# Binding the helical face of a GIY-YIG nuclease family protein

The surface covered by the binder is a largely nonpolar patch of helix, bordered by charged side chains and loops, on a GIY-YIG nuclease family protein from Bradyrhizobium barranii. The binder is an 85-residue miniprotein. All structures and binding changes here are computed, not measured.

Target sequence: MSADWSRRFLPPVREHRQLYVIQDPGSGFLKIGKAFDPEGRLSQFQTGTPHQLTIVHTHCCEDDAEAPALEPMVHRILAEHRVRGEWFNVTLDQAKAAIAQARAQLFR

Starting binder: MSKKKRRNIIYLKIIAEELKRAIKNNKKFDKYSDNYDRLIDRIINNPDDPEAAIKILEELKKKAPPDLKDIIEDLLAVAYRLILQ

Structure prediction before any mutation:
Amino acid sequence: MSADWSRRFLPPVREHRQLYVIQDPGSGFLKIGKAFDPEGRLSQFQTGTPHQLTIVHTHCCEDDAEAPALEPMVHRILAEHRVRGEWFNVTLDQAKAAIAQARAQLFR
Amino acid sequence: MSKKKRRNIIYLKIIAEELKRAIKNNKKFDKYSDNYDRLIDRIINNPDDPEAAIKILEELKKKAPPDLKDIIEDLLAVAYRLILQ
């Protein structure tokens, strides 16, 4: 019996989106977003640049509402470093710290 | 109140605040933002009445562009979870 049966078909409740951190190698800027499939999302962005984008981090959310709640919190924590849209001039350690801070506020 | 219910109330508040910000940034909706602020604040301030939240959100969804519909649907999912709890 497969341990992964729980992801085969989810009921009408929305699937668990994950937070992702994508790095643009040219600028070093980090894009912080949410997706059901971060690799699929990266493929969509990849069509707009010849530089190989990479997912440098994913945060595994516990339920279907965590990503929609965390993403705006993380964006607000990092707001002074925003370049454009969901792109931030921050290090990976800074992005991880912002995610941890936001999560601590949610689960306190 | 259960830990799971408390968490869903927090999700409701945070996602509802994001909806308010997204409405203000949407060119089609921004001039009505005070009216929507009041409706969304009723959702935030009355977490014990998720049925009222659903009614407000379903009406807003009818007119919303796709990016706002995504936020509204996330918020509806939380409201439905609160009904079941």

At the start, binder helix 1 lays I10, Y11, I14, I15 and E18 across a patch that includes target A65, P68, A69, P72, M73 and L106. Binder R7 pairs with target E62 and D63. From helix 4, binder E73 and D74 reach target R14, D74 also reaches target R17, and binder R81 meets target D63 and D64.

Each mutant is compared with the parent, meaning the best design so far. Substitutions always refer to the binder.

## The central patch and its edges

Do I14V and R81M together improve, impair or maintain binding?

Prediction: They likely improve it. The shorter V14 in helix 1 keeps target A69 and trades M73 for L106, while M81 in helix 4 gives up the salt bridges to target D63 and D64. The binder shifts, and its E18 gains a salt bridge with target R76. A better seating may outweigh the lost charge pairs, though neither substitution can be credited alone. This mutant becomes the parent.

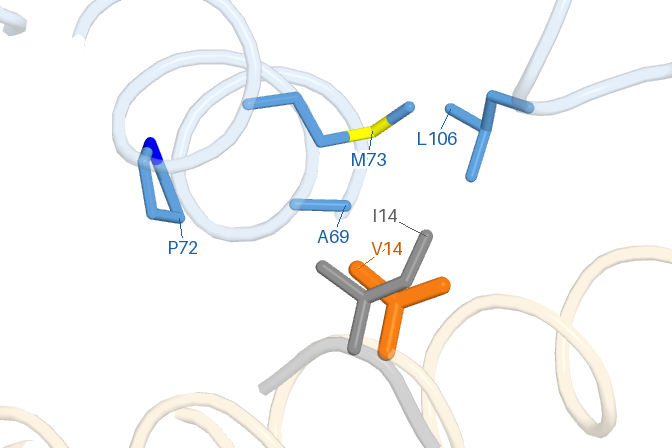
I14V beside target A69, P72, M73 and L106, with the old side chain gray, the new one orange and target residues blue. Only one of the repeated predictions is pictured each time, with dashes for its possible hydrogen bonds; only those that persist from model to model count as bonds in the text.

What do I10F and D70E do to binding?

Prediction: They are expected to impair it. Where I10 touches target L106, F10 also reaches M73 and Q105, and E70 forms a new salt bridge with target R17. However, binder Y11 loses target F107 and binder V14 loses target L106, so the additions may come at their neighbors' expense. The parent stays.

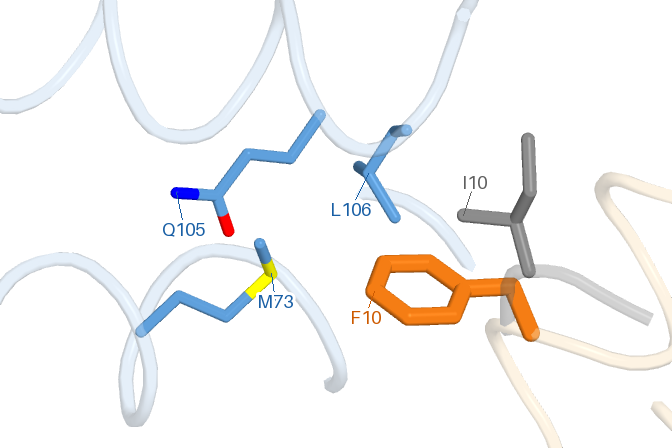
I10F with target M73, Q105 and L106.

Would you keep or drop a mutant carrying I10F and V78I?

Prediction: Drop it, since modelled binding suffers. F10 touches only target L106, as isoleucine does, and I78 in helix 4 firms up a marginal contact with target A65. Binder Y11 and V14 lose the same contacts as before, which suggests that the shared phenylalanine disturbs this parent's fit.

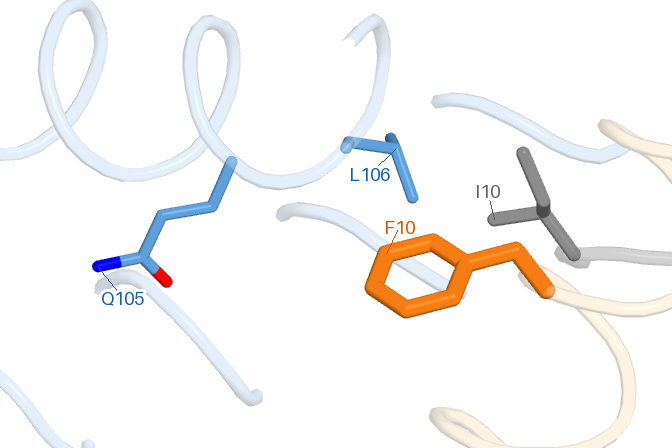
I10F with target Q105 and L106.

## Helix 1 and the acidic loop

Would the mutant with R7Q and I15L bind less well than the parent?

Prediction: Yes, far less well in the model. Neutral Q7 keeps target F107 and hydrogen-bonds to the backbone of L106, but cannot replace the salt bridges to E62 and D63. L15, branched differently from isoleucine, keeps target P68 and loses A69, and the binder moves. Either loss could matter, and both substitutions are discarded.

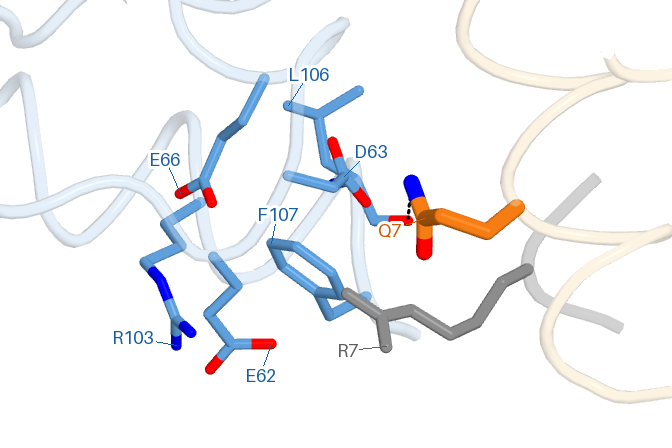
R7Q with target E62, D63, E66, R103, L106 and F107.

Do Y11F and L84A leave affinity intact?

Prediction: No, computed affinity drops sharply. Without the hydroxyl, F11 loses the hydrogen bond to target D63, although its ring keeps the same neighbors and adds A69. Position 84 has no stable target contact in either form. A bulky ring beside acidic residues may be costly without a polar partner, but an indirect effect of L84A is also possible. The parent is retained.

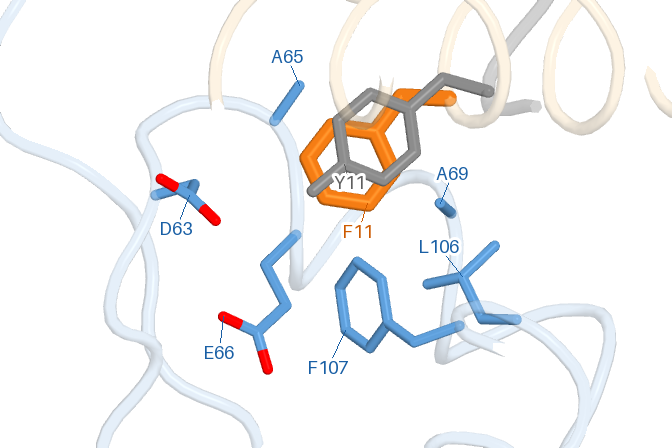
Y11F with target D63, A65, E66, A69, L106 and F107.

## The middle of the interface

Is the combination of V14I and I15A a gain or a loss for binding?

Prediction: Seemingly a large loss, and it is set aside. The model cannot place this mutant reliably, so no new contacts can be described. In the parent, V14 and I15 together cover target P68, A69 and L106. Isoleucine at 14 is compatible with the starting complex, so suspicion falls more on A15, which may be too short to cover its share.

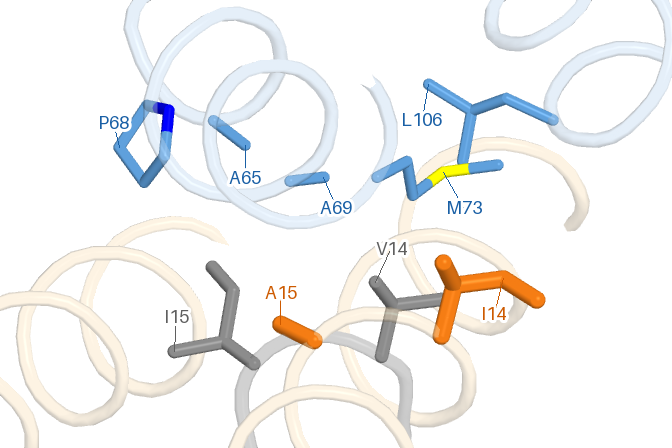
V14I and I15A with target A65, P68, A69, M73 and L106.

Are E18D and D74Y likely to improve, impair or maintain binding?

Prediction: They likely impair it severely, leaving no dependable bound arrangement. In the parent, E18 lies against target P72 and pairs with R76, while D74 lies against target P68 and pairs with R17. Aspartate shortens the first acid, and tyrosine replaces the second with a large neutral ring, so both charge pairs are at risk. Neither change is kept.

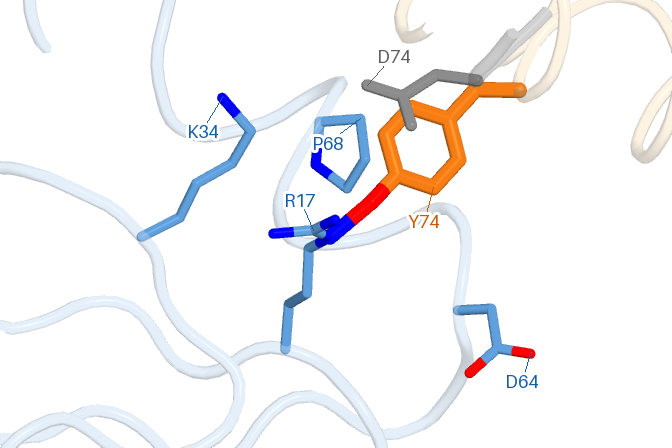
D74Y with target R17, K34, D64 and P68.

How does binding respond to I15A and R21H?

Prediction: Modelled binding is greatly weakened, and the binder's position is again uncertain. Binder R21 normally rests against target R76, a like charge, so histidine might relieve some repulsion. Any such benefit is not enough. A second failure involving I15A suggests that target P68 and A69 need a substantial nonpolar partner. The parent stands.

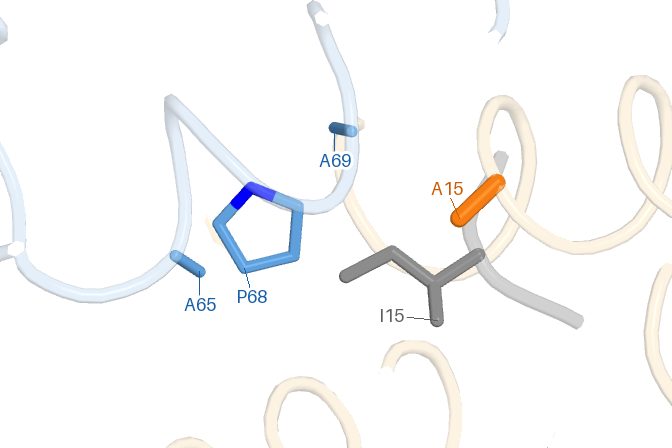
I15A with target A65, P68 and A69.

Should a mutant with E18K and L39Q be kept or dropped?

Prediction: Drop it; computed binding is weaker. K18 still touches target P72, but exchanges the salt bridge with R76 for one with E71 and comes near the like charge of K34. The binder shifts, its R7 losing target E62 and its R6 gaining the backbone of target R108. Charge reversal may suit this spot poorly, although position 39 in helix 2, which has no lasting target contact, could act through the fold.

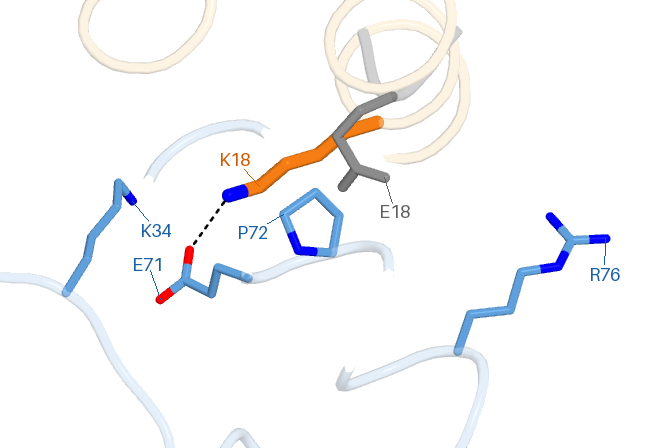
E18K with target K34, E71, P72 and R76.

## Helix 1 beside the target's C-terminal end

Would I10E with Y11M bind less well than the parent?

Prediction: Yes, weaker binding is expected. E10 still touches target L106, but brings a charge to a nonpolar partner. M11 contacts target A65, A69 and L106, giving up tyrosine's contacts with D63, E66 and F107. Binder E18 also loses its salt bridge to target R76. The blame cannot be divided, and the parent remains.

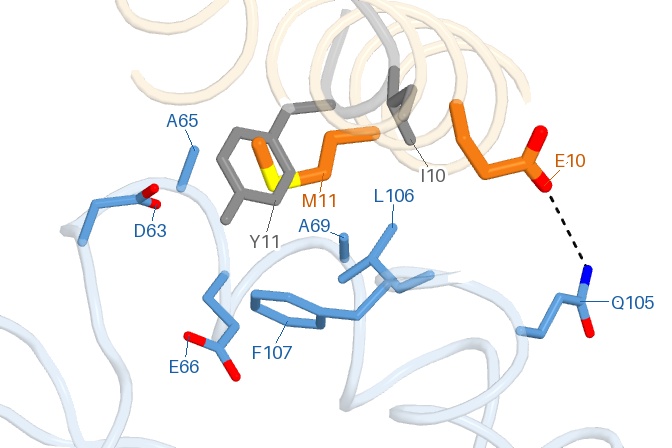
Y11M and I10E with target D63, A65, E66, A69, Q105, L106 and F107.

Does affinity stay intact with R7V and R21M?

Prediction: No, predicted affinity falls steeply, and no trustworthy complex emerges. Valine cannot reproduce R7's salt bridges to target E62 and D63, while methionine removes the charge next to target R76. Together with the R7Q mutant, this points to a need for a long, positive side chain at 7, though that change is never made alone. The mutant is dropped.

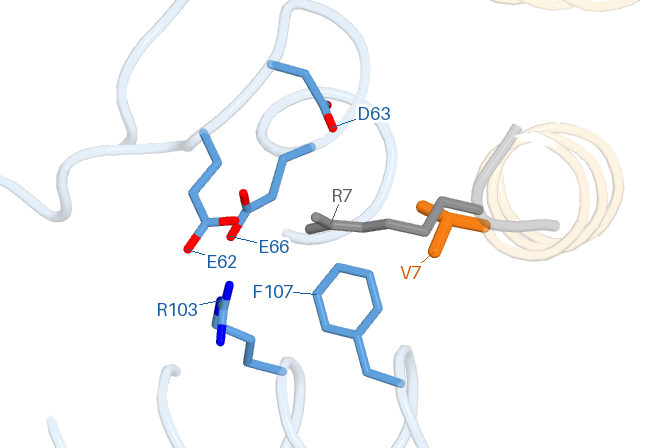
R7V with target E62, D63, E66, R103 and F107.

Do Y11H and E18M amount to a gain or a loss?

Prediction: Apparently a heavy loss, with the model unsure where the binder sits. Histidine puts a shorter ring where tyrosine reaches target D63, and methionine cannot form glutamate's salt bridge with target R76. Altering both sites may unsettle helix 1. The parent is unchanged.

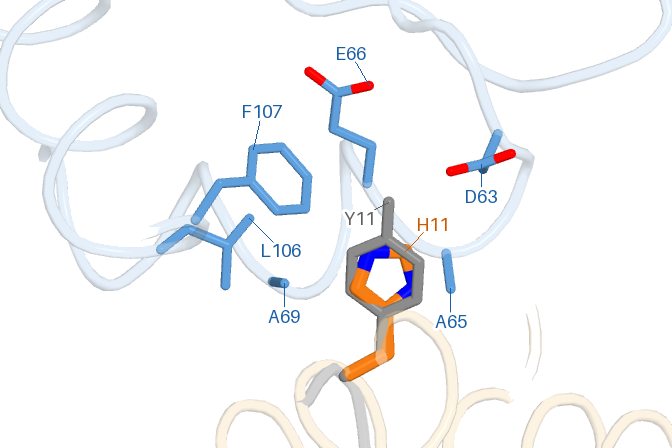
Y11H, laid onto the parent's pose, with target D63, A65, E66, A69, L106 and F107.

Would Y11A and E18D improve, impair or maintain binding?

Prediction: They likely improve it. A11 loses the hydrogen bond to target D63 and only grazes A65, A69 and L106. D18 keeps target P72 but loses the salt bridge to R76. Elsewhere, binder R6 hydrogen-bonds to the backbone of target R108, I10 gains R108, and R7 gains target L106 while losing E62.

Removing the ring may let helix 1 settle against the target's C-terminal end. Phenylalanine, methionine and histidine all retain bulk at 11, which fits that reading, though the share due to E18D is unknown. This mutant becomes the parent, and it shows that neither lost polar contact is indispensable.

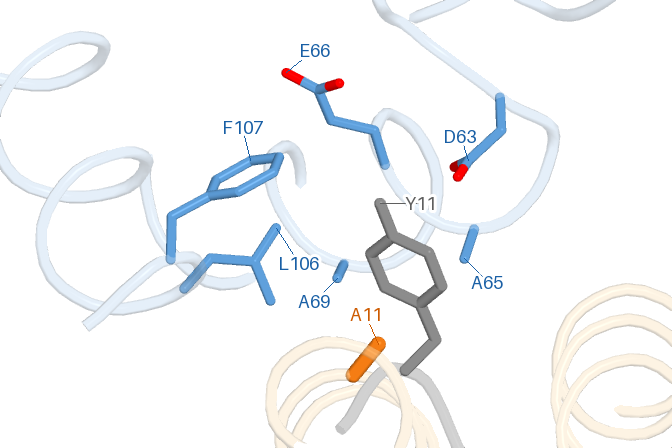
Y11A with target D63, A65, E66, A69, L106 and F107.

What effect do I10F and A77N have on binding?

Prediction: Computed binding is essentially unchanged. F10 keeps target L106 and trades R108 for M73 and Q105. N77 in helix 4 just brushes target D64, where alanine has no stable contact. The ring seems tolerable in this setting, but the pair offers no advantage, so the parent stays.

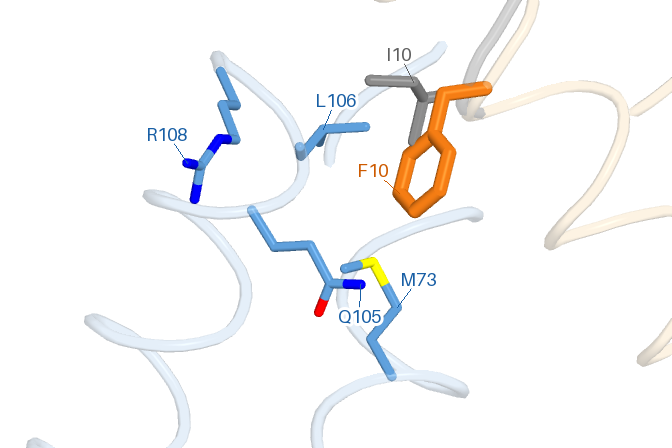
I10F with target M73, Q105, L106 and R108.

## The central patch and helix 4

Would you keep or drop R6Q with V14F?

Prediction: Drop it; modelled binding suffers badly. Q6 loses the hydrogen bond to target R108, and binder I10 loses that residue too. Valine at 14 now sits against target A69, P72 and M73, whereas phenylalanine leaves A69 and reaches toward R76. The ring may be too large for this seat, and the loosened end of helix 1 could add to the cost.

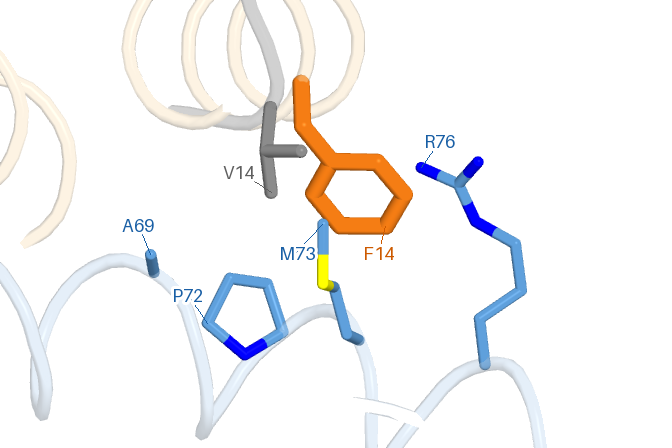
V14F with target A69, P72, M73 and R76.

Would the mutant with A77N and V78I bind less well than the parent?

Prediction: No, it is expected to bind better. N77 lightly touches target D64, and I78 rests on target A65, as valine does in this parent. Isoleucine may fill that space more fully, but the contacts change too little to explain the gain. Each substitution has appeared alongside I10F without benefit, and neither is tested alone. Both pass into the new parent.

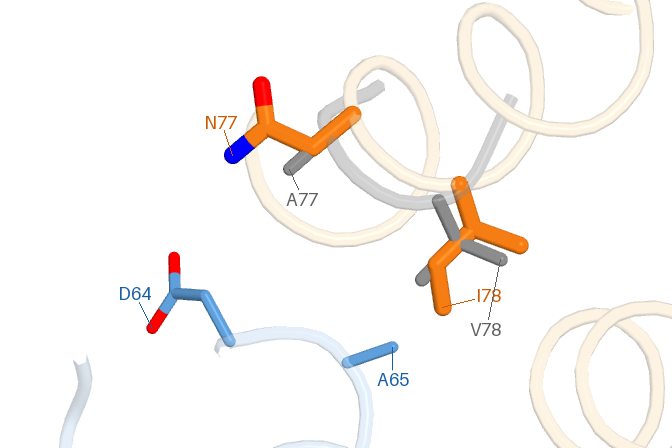
V78I and A77N with target D64 and A65.

Is affinity preserved with I10G and D74W?

Prediction: No, predicted affinity plunges, and the binder has no reliable placement. Glycine removes the side chain that covers target L106 and R108, and it tends to destabilize helices. Tryptophan replaces the acid paired with target R17 with a bulky neutral ring. Either could be damaging, and neither is carried forward.

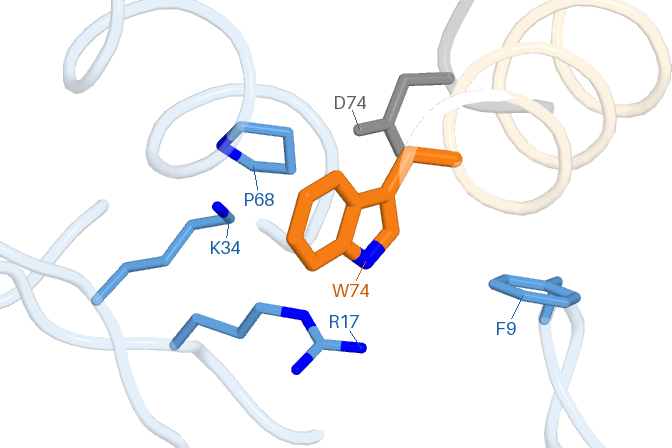
D74W with target F9, R17, K34 and P68.

Are R21L and D74G a gain or a loss for binding?

Prediction: Seemingly a large loss. L21 no longer touches target R76, and G74 loses both target P68 and the salt bridge to R17. Binder I10 also lets go of target R108, and binder M81 of target A65. Large and small replacements at 74 all accompany steep losses, suggesting that the acid matters more than size alone. The parent holds.

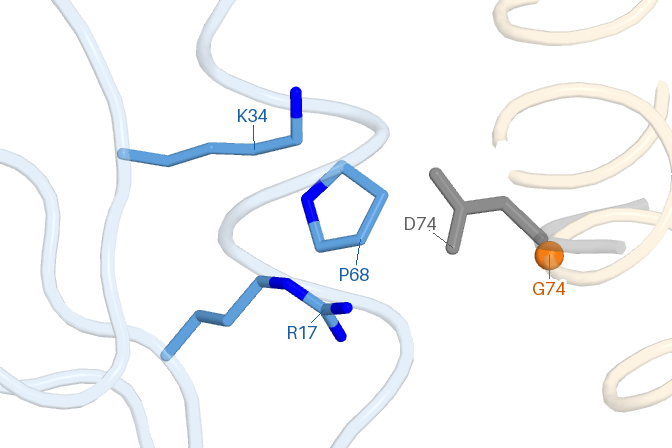
D74G with target R17, K34 and P68.

## What this target wants from a binder

The best design carries I14V, R81M, Y11A, E18D, A77N and V78I. It is predicted to bind far better than the starting binder, and its interface is modelled with confidence.

Final binder: MSKKKRRNIIALKVIAEDLKRAIKNNKKFDKYSDNYDRLIDRIINNPDDPEAAIKILEELKKKAPPDLKDIIEDLLNIAYMLILQ

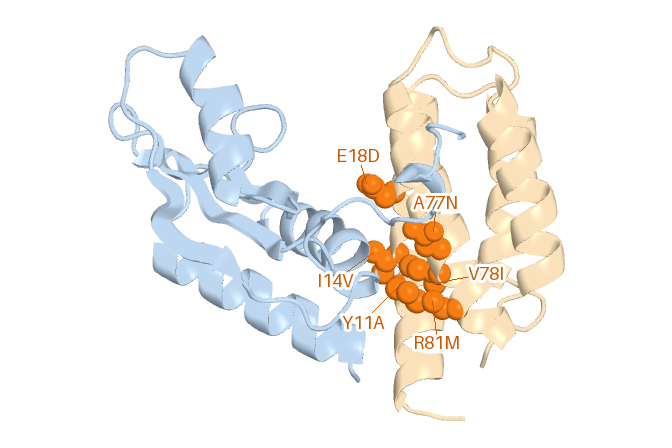
The whole final complex, with the target pale blue, the binder pale orange and side chains that differ from the start as orange spheres.

Because substitutions come in pairs, these preferences are inferences. The predictions favor a core of moderately sized nonpolar side chains on helix 1: I10 against target L106 and R108, V14 against target A69, P72 and M73, and I15 against target P68 and A69. They favor a small alanine at 11 together with a short aspartate at 18, beside target P72. On helix 4, nonpolar I78 and M81 cover target A65, with N77 alongside.

Around this core, the predictions favor long, positive side chains at binder 6 and 7, reaching the backbone of target R108 and the acid of target D63 respectively, and aspartate at binder 74 to pair with target R17. Binder R21 is worth keeping despite its like-charged neighbor, target R76, since every mutant replacing it fares much worse.

The predictions discourage removing the charge at 7 or 74, shrinking 15, putting a ring at 14, lysine at 18, or glycine or glutamate at 10. They also give no reason to enlarge position 10, where the wider reach of phenylalanine never comes with better computed binding.